# Fitting a minibinder to a hydrophobic face of a CRAL-TRIO protein

How do you grip a surface that offers so few polar handles? Our site lay on a CRAL-TRIO domain-containing protein from a viral metagenome, where helices presented leucine, isoleucine, valine and phenylalanine, with an occasional polar side chain among them. Burying such a surface is favorable, but greasy groups give little sense of direction, and a binder has to settle into one orientation while keeping its own fold.

The target sequence, possibly one domain of the protein, was: MCDLCRVNPNTHSFEKITEQRGTHVFYTSFQHILDYSHFPSVRNHIELGLAPVTGKPWAWIIDCKYLESKHLIQLHFAVQMIKYLRREHTRFLQNIYILNGGLLVNVALKTLMPFVDRTFYKSIIMIEGSRLDILMRLEGLGWSLKESEPIMNRLLSEYK

We began with this 83-residue minibinder: DLKGIEKKPPAEQVAVLRREIAKGNEFFVFFFYNLMVALGLLEDAERVIEEALKRIQDEDIAEQVRKLLPEVRRGIRERRRRQ

Structure prediction before any mutation:
Amino acid sequence: MCDLCRVNPNTHSFEKITEQRGTHVFYTSFQHILDYSHFPSVRNHIELGLAPVTGKPWAWIIDCKYLESKHLIQLHFAVQMIKYLRREHTRFLQNIYILNGGLLVNVALKTLMPFVDRTFYKSIIMIEGSRLDILMRLEGLGWSLKESEPIMNRLLSEYK
Amino acid sequence: DLKGIEKKPPAEQVAVLRREIAKGNEFFVFFFYNLMVALGLLEDAERVIEEALKRIQDEDIAEQVRKLLPEVRRGIRERRRRQ
């Protein structure tokens, strides 16, 4: 747990939530986060969360249901984050799943295209819809119900 | 403030872009351009380019913005041909 989250647990959001075929899956929600603009602090939290799975494949579910304009205006942060994730994709980061990003997240990703390559871009999977739509899409991507259940339970809590 | 920006009139989107350019956030031109293209608002996307070129000081950004102008103009011609 990073020092900022020790003081206020809502400071960052990055938690292991499940495993999918040996890949360690982490989850982020924008609903209550307090730090969305200071890249070094966010990176430190992520790296502390990844420490127990160092050297192992991982993936990131970023739930944009409650993404707000204050998060989207952080384009400099987004550039720093995308560069970091591109580097991690050459190592152990397998996929990024963006839940309910909508038009604005899609446009933001297109805007950041100069900072990514096609292989990394293809590892970003956008999923839109209800909890059931997300479950169906994960099933189509090869996820078992056991692997998906922790995600569905978390979405039930987050989406209420 | 970008809340609901995709639903606001293009003139308001341009006003937000102007404010962000004045703050030094010139990269926002690409965000609003891509948003307007995604919404099918090609003439407004052309206007975004023209407004941005009057104000952008970073030459690398300006060069990339200039490259968008023939692309959007071709898109406008293609749509008119289909109508």
């Amino acid at each position: 747990m990073c020092d900022l989250c020790r003081v206020n647990p809502n400071t960052h959001s990055f938690e292991k939530i499940t495993e999918q075929r040996g890949t360690h899956v982490f989850y982020t929600s924008f609903q209550h986060i307090l730090d969305y603009s200071h890249f070094p602090s966010v990176r430190n939290h992520i790296e502390l969360g990844l420490a127990p799975v160092t050297g192992k494949p991982w993936a990131w579910i970023i739930d944009c249901k409650y993404l707000e304009s204050k998060h989207l205006i952080q384009l400099h942060f987004a550039v720093q984050m995308i560069k970091y994730l591109r580097r991690e994709h050459t190592r152990f980061l397998q996929n990024i799943y963006i839940l309910n990003g909508g038009l604005l997240v899609n446009v933001a990703l297109k805007t950041l295209m100069p900072f990514v390559d096609r292989t990394f871009y293809k590892s970003i999977i956008m999923i839109e819809g209800s909890r059931l739509d997300i479950l169906m899409r994960l099933e189509g991507l090869g996820w078992s119900l056991k692997e998906s259940e922790p995600i569905m339970n978390r979405l039930l809590s987050e989406y209420k | 403030d970008l809340k609901g920006i995709e639903k606001k009139p293009p003139a308001e989107q341009v006003a937000v872009l102007r404010r962000e350019i004045a703050k030094g956030n010139e990269f926002f031109v690409f965000f609003f351009y891509n948003l307007m293209v995604a919404l099918g608002l090609l003439e407004d996307a052309e206007r975004v380019i023209e407004e941005a070129l009057k104000r952008i000081q970073d030459e690398d950004i300006a060069e990339q913005v200039r490259k968008l102008l023939p692309e959007v103009r071709r898109g406008i011609r293609e749509r008119r041909r289909r109508q």

All structures were computed rather than measured, as was every judgment that a change strengthened, weakened or preserved binding. A script chose the substitutions, always in the binder, and made each variant from the running best.

In the starting model, the binder's second helix laid Phe27, Phe28, Phe31 and Leu35 against the site, while its Asn34 hydrogen-bonded to target Thr111. The binder's opening loop reached target residues including Ser69 and Leu104.

## 1. Pro70 to Val

With Pro70 to Val, predicted binding improved relative to the starting design. This position, in the binder's fourth helix, had no steady contact with the target before or after. Elsewhere, binder Leu2 traded target Leu72 and Ile73 for Leu104, and binder Lys3 lost its backbone hydrogen bond to target Ser69.

Those shifts hardly explained a gain. Proline lacks the amide hydrogen that helices use for backbone bonding, so valine may have steadied the fold. The substitution was carried forward.

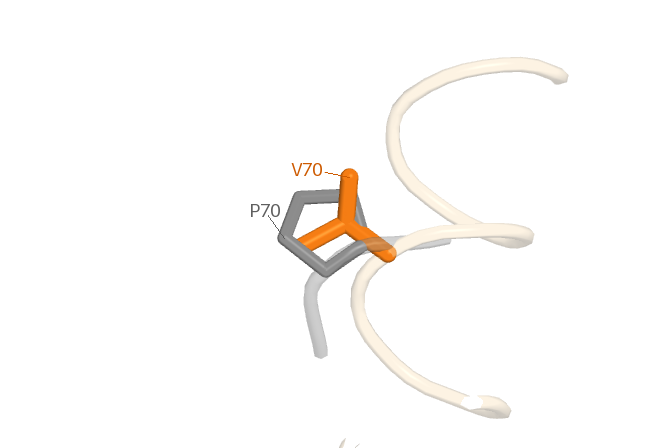
Binder Pro70 to Val, with the old side chain gray and the new one orange; target residues, blue in close-ups, were too distant to draw here. In every panel, a dashed line is a polar contact in that particular model; only those that persist from model to model count as bonds in the text.

## 2. Phe31 to Met

Upon changing Phe31 to Met, the complex was predicted to form far less readily. From the second helix, the phenylalanine had rested against target Val107 and Ala108; with methionine, the binder could not be placed reliably at all. Methionine is hydrophobic too, but slender and flexible, which suggested that this spot favored the broad, rigid shape of a ring. Phe31 stayed.

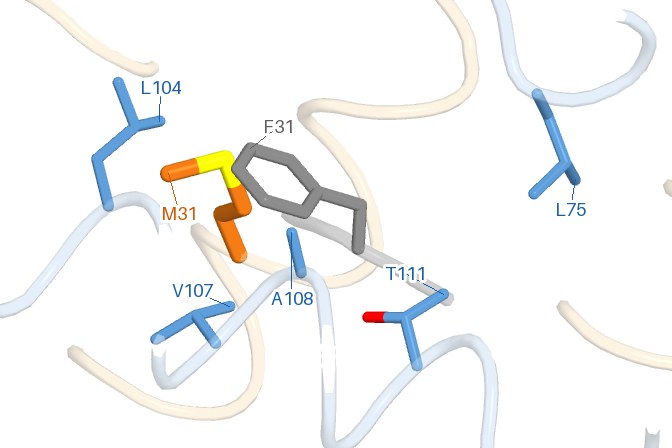
Binder Phe31 to Met, beside target Leu75, Leu104, Val107, Ala108 and Thr111.

## 3. Leu35 to Tyr

For Leu35 to Tyr, the predicted outcome was a loss of affinity. One turn farther along the helix, leucine had nestled against target Leu103, Leu104 and Val107. Tyrosine let go of Leu104, and other contacts slipped, including that between binder Phe28 and target Leu75. A longer, hydroxyl-tipped ring probably fitted this aliphatic patch poorly, and the variant was set aside.

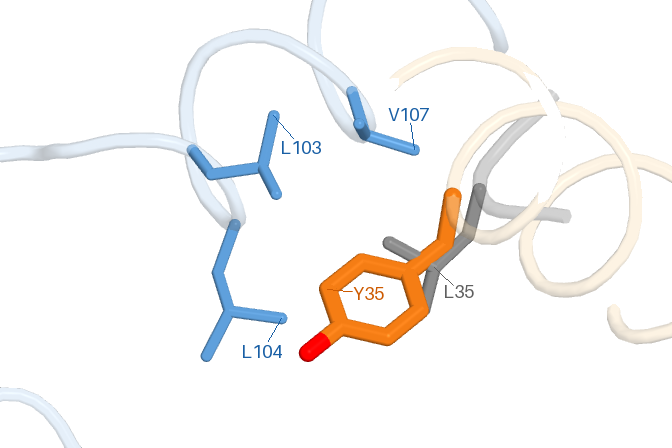
Binder Leu35 to Tyr, with target Leu103, Leu104 and Val107.

## 4. Asn34 to Ala

With Asn34 to Ala, modelled binding weakened greatly relative to the running best. This second-helix asparagine had leaned on target Lys110 and hydrogen-bonded to target Thr111, and the alanine variant gave no trustworthy arrangement of the complex. A directional bond amid so much grease could help fix the binder's orientation, although alanine removed bulk as well as polarity. Asn34 was retained.

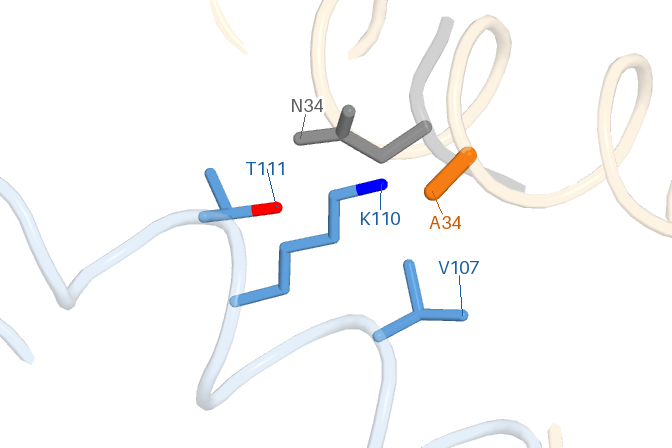
Binder Asn34 to Ala, laid onto the earlier design's pose, with target Val107, Lys110 and Thr111.

## 5. Glu26 to Asp

Upon changing Glu26 to Asp, the complex was expected to form more readily. Neither acid held a lasting contact with the target, yet binder Phe30 now met target Thr111 and Phe115, and binder Phe31 reached target Leu75.

Position 26 sat at the start of the second helix, where aspartate is often well accommodated. The shorter side chain may therefore have adjusted how that helix presented its rings. This variant, carrying Val70 and Asp26, became the running best.

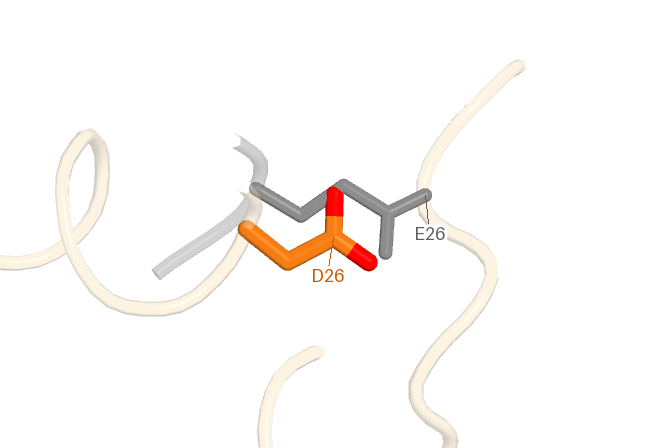
Binder Glu26 to Asp, with no target residue near enough to draw.

## 6. Ile61 to Thr

For Ile61 to Thr, the prediction was a drop in affinity. Isoleucine had reached from the fourth helix to target Phe115, a contact that the smaller, more polar threonine did not maintain. Binder Phe30 also came away from target Thr111 and Phe115, and binder Gln64 from target Pro114. Hydrophobic bulk here seemed to support this whole edge of the interface, and Ile61 stayed.

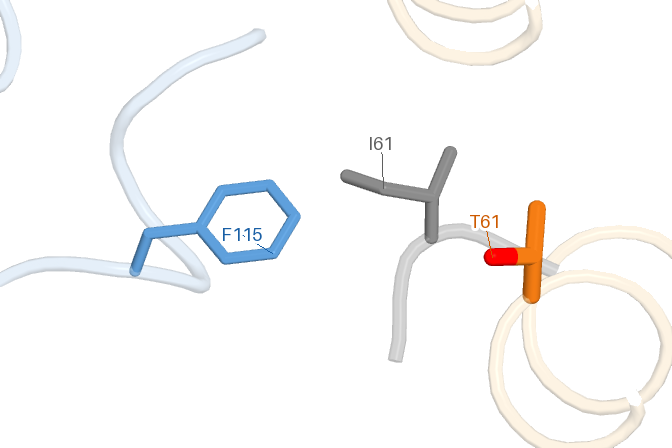
Binder Ile61 to Thr, near target Phe115.

## 7. Glu20 to Leu and Phe32 to Leu

With Glu20 to Leu and Phe32 to Leu together, predicted binding improved greatly over the running best. These positions lay in the first and second helices, and neither engaged the target steadily, before or after. Binder Asn25, however, gained a hydrogen bond to the backbone of target Ile73, and binder Phe31 extended its packing to target Leu72 and Thr111. Binder Ile61 parted from target Phe115, so that particular contact appeared dispensable.

Leucine suits both helices and protein cores, and the pair may have repacked the binder so that its binding face sat better. Since they arrived together, we could credit neither alone. Both were carried forward.

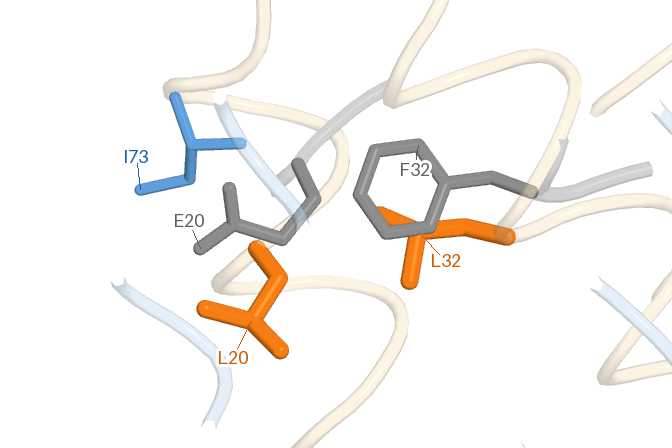
Binder Glu20 to Leu and Phe32 to Leu, with target Ile73.

## 8. Val37 to Gln

Upon changing Val37 to Gln, the modelled complex formed less readily. Although on the second helix, neither residue made persistent contact with the target. Binder Asn25 switched its hydrogen bond from the backbone of target Ile73 to target His76, while binder Phe27 lost target Leu112 and binder Phe30 lost target Thr111. The longer, polar glutamine perhaps disturbed the seating of the helix, at a cost that the new bond did not repay. Val37 remained.

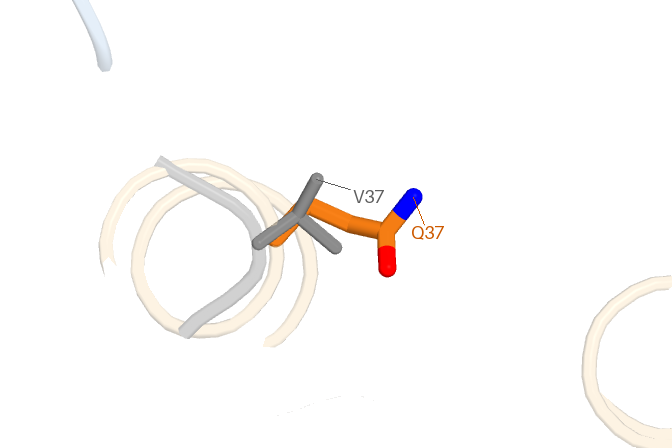
Binder Val37 to Gln, with no target residue within drawing range.

## 9. Asp60 to Ala

For Asp60 to Ala, the predicted outcome was essentially no change in affinity. Both residues merely grazed target Phe115 from the fourth helix, so the carboxylate apparently contributed little. A salt bridge between binder Glu71 and target Lys110 disappeared without evident cost. The running best stood.

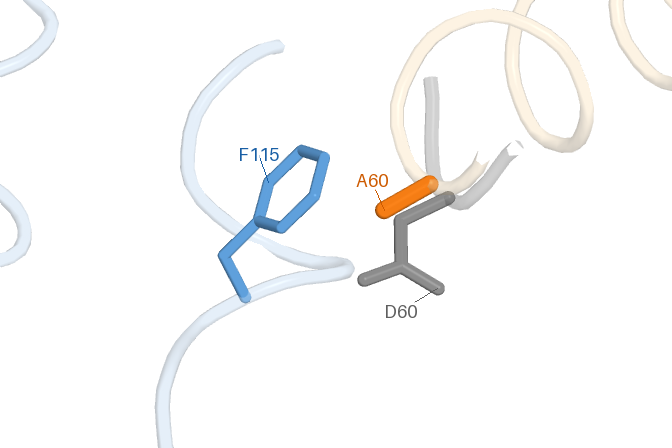
Binder Asp60 to Ala, beside target Phe115.

## 10. Val48 to Ala

With Val48 to Ala, computed binding was about unchanged relative to the running best. This third-helix position had no steady partner on the target, and no contacts shifted elsewhere. The binder seemed to tolerate the smaller side chain, but the substitution was not kept.

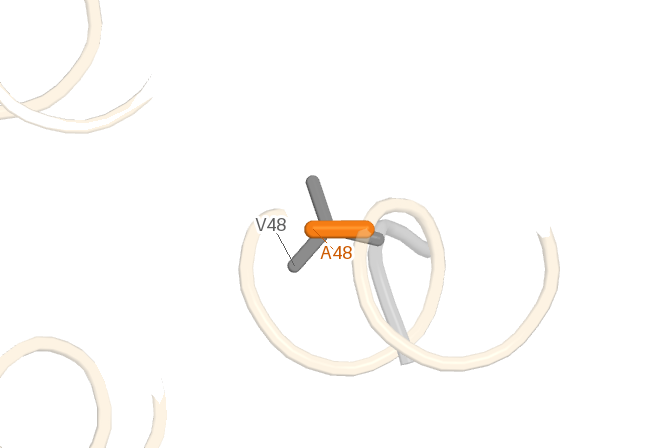
Binder Val48 to Ala, with the target too far away to draw.

## 11. Tyr33 to Leu

Upon changing Tyr33 to Leu, the complex was predicted to form about as readily. Despite sitting next to binder Asn34, neither side chain settled against the target. Successive residues in a helix point in different directions, which could explain such tolerance beside a sensitive position. Tyr33 stayed.

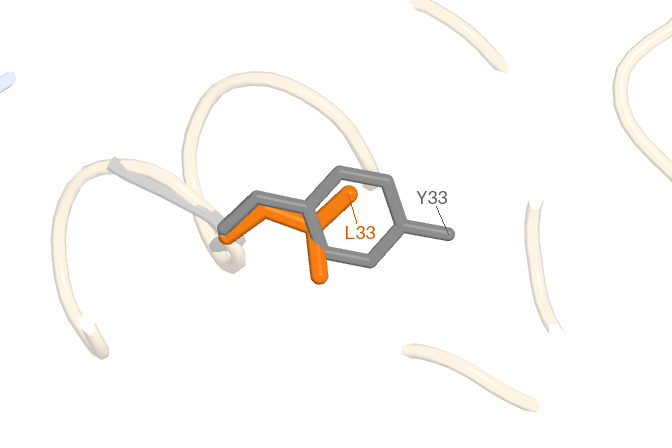
Binder Tyr33 to Leu, with no target residue close enough to appear.

## 12. Lys7 to Asn

For Lys7 to Asn, the expected affinity was much the same. Neither residue formed a stable contact with the target from the opening loop, so the positive charge there seemed unimportant. Once again, binder Glu71 lost its salt bridge to target Lys110 with no clear penalty. The variant was not adopted.

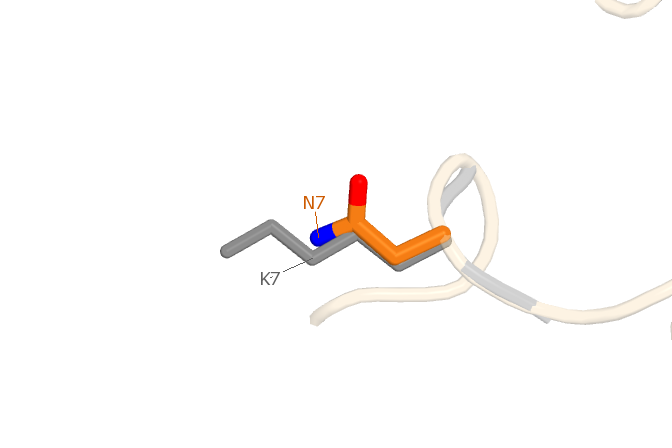
Binder Lys7 to Asn, with no target residue near enough to show.

## 13. Arg47 to Glu

With Arg47 to Glu, predicted binding weakened relative to the running best. Neither residue at this third-helix position held on to the target. Even so, binder Asn25 lost its bond to the backbone of target Ile73, and binder Phe30 left target Thr111 and Phe115. Reversing a charge might have upset electrostatics within the binder, but the contacts did not reveal how the effect travelled. Arg47 was kept.

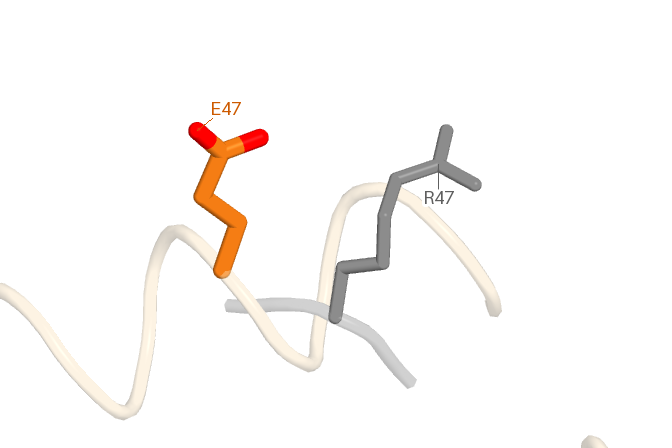
Binder Arg47 to Glu, with target residues too distant to include.

## 14. Phe27 to Glu

Upon changing Phe27 to Glu, the complex was expected to form far less readily. Early in the second helix, this ring had spanned target Leu75, His76, Val79, Thr111, Leu112 and Phe115. Glutamate only brushed Leu75 and His76, and binder Asn25, Phe28 and Phe30 lost contacts as well. Stripping water from a carboxylate is costly, and this largely nonpolar surface presumably offered little in return. The variant was dropped.

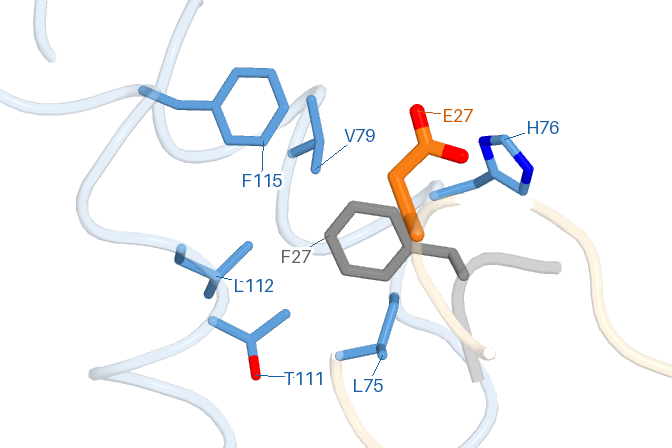
Binder Phe27 to Glu, among target Leu75, His76, Val79, Thr111, Leu112 and Phe115.

## 15. Phe30 to Asp

For Phe30 to Asp, the predicted outcome was a large loss of affinity. From the second helix, phenylalanine had covered target Thr111 and Phe115, whereas aspartate reached only the threonine. Binder Phe27 also lost touch with target Thr111. The likely trouble was that ring-against-ring packing had given way to a short, charged group beside a hydrophobic surface. Phe30 remained.

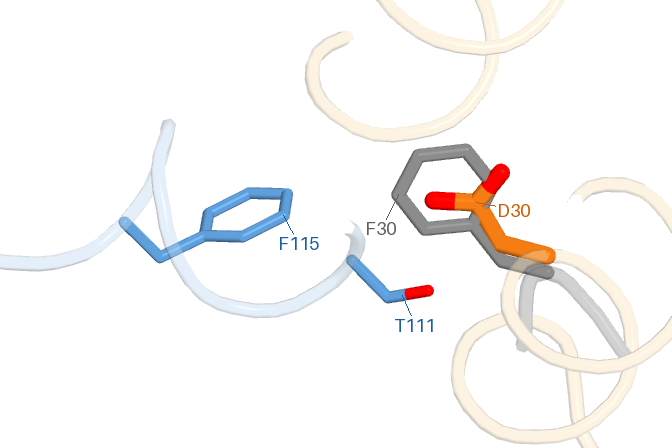
Binder Phe30 to Asp, with target Thr111 and Phe115.

## 16. Asn34 to Ile

With Asn34 to Ile, modelled binding weakened sharply relative to the running best. Isoleucine did find packing, against target Val107, Lys110 and Thr111, but it could not make asparagine's hydrogen bond to Thr111. The salt bridge from binder Glu71 to target Lys110 also went, though we had seen that tolerated.

Alanine and isoleucine had now both fared badly here despite their different sizes, which pointed to the missing amide as the common cause. Asn34 stayed.

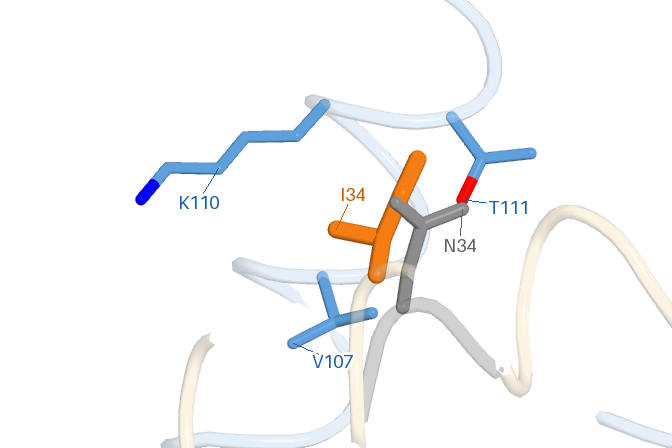
Binder Asn34 to Ile, against target Val107, Lys110 and Thr111.

## 17. Phe27 to Gln

Upon changing Phe27 to Gln, the computed complex formed much less readily. Of the ring's broad footprint, only a glancing contact with target Leu75 survived, and binder Asn25, Phe28 and Phe30 lost the same contacts as with glutamate. Because glutamine is neutral, charge alone could not account for both results. The loss of a large hydrophobic ring could, and Phe27 was retained.

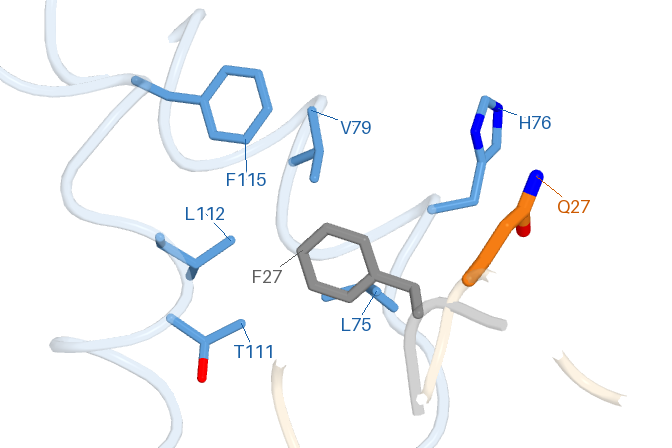
Binder Phe27 to Gln, among target Leu75, His76, Val79, Thr111, Leu112 and Phe115.

## 18. Lys3 to Ala and Glu6 to Asp

For Lys3 to Ala with Glu6 to Asp, the prediction was no appreciable change in affinity. In the opening loop, position 3 had no steady target contact either way, while Asp6 rested on target Leu103, which glutamate had only skimmed. Binder Glu71 again lost its salt bridge to target Lys110. The substitutions may each have been neutral or may have offset one another, and neither was kept.

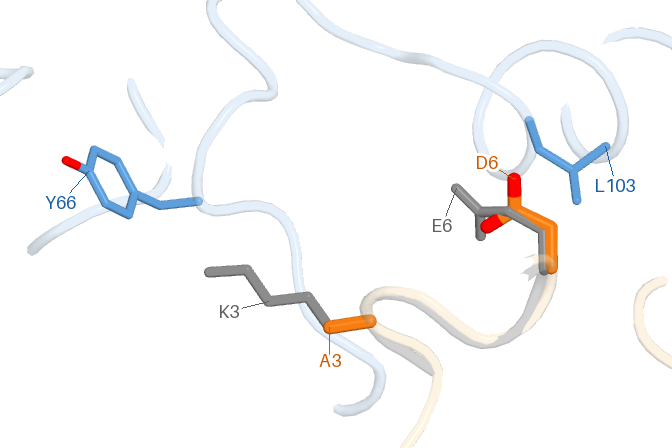
Binder Lys3 to Ala and Glu6 to Asp, with target Tyr66 and Leu103.

## The design and its lessons

The overall best was variant 7, which combined Pro70 to Val, Glu26 to Asp, Glu20 to Leu and Phe32 to Leu. It had a confidently modelled interface and was predicted to bind far better than the starting design.

Its sequence was: DLKGIEKKPPAEQVAVLRRLIAKGNDFFVFFLYNLMVALGLLEDAERVIEEALKRIQDEDIAEQVRKLLVEVRRGIRERRRRQ

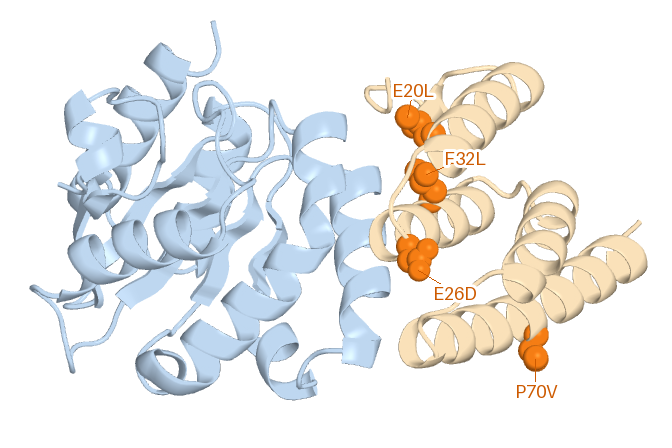
The whole final complex, with the target pale blue, the binder pale orange and the side chains that differ from the start as orange spheres.

So what did this target want from a binder? The predictions favored a helix with an aromatic face. Binder Phe27 bridged the target's Leu75 and Phe115 regions, binder Phe30 met target Thr111 and Phe115, and binder Phe31 covered target Val107 and Ala108. Binder Phe28 lay against target Leu72 and Ile73, though it was never varied. Alongside the rings, the models preferred leucine at binder position 35 and a hydrogen-bonding asparagine at 34, facing target Thr111.

Every predicted gain came from positions without steady target contact, plausibly through better support for that face. The models also preferred to keep binder Val37 and Ile61 hydrophobic and Arg47 positive, while the salt bridge to target Lys110 seemed optional. What they disfavored most was a polar or charged replacement for the rings at binder positions 27 and 30, a flexible methionine at 31, and a side chain at 34 that could not hydrogen-bond.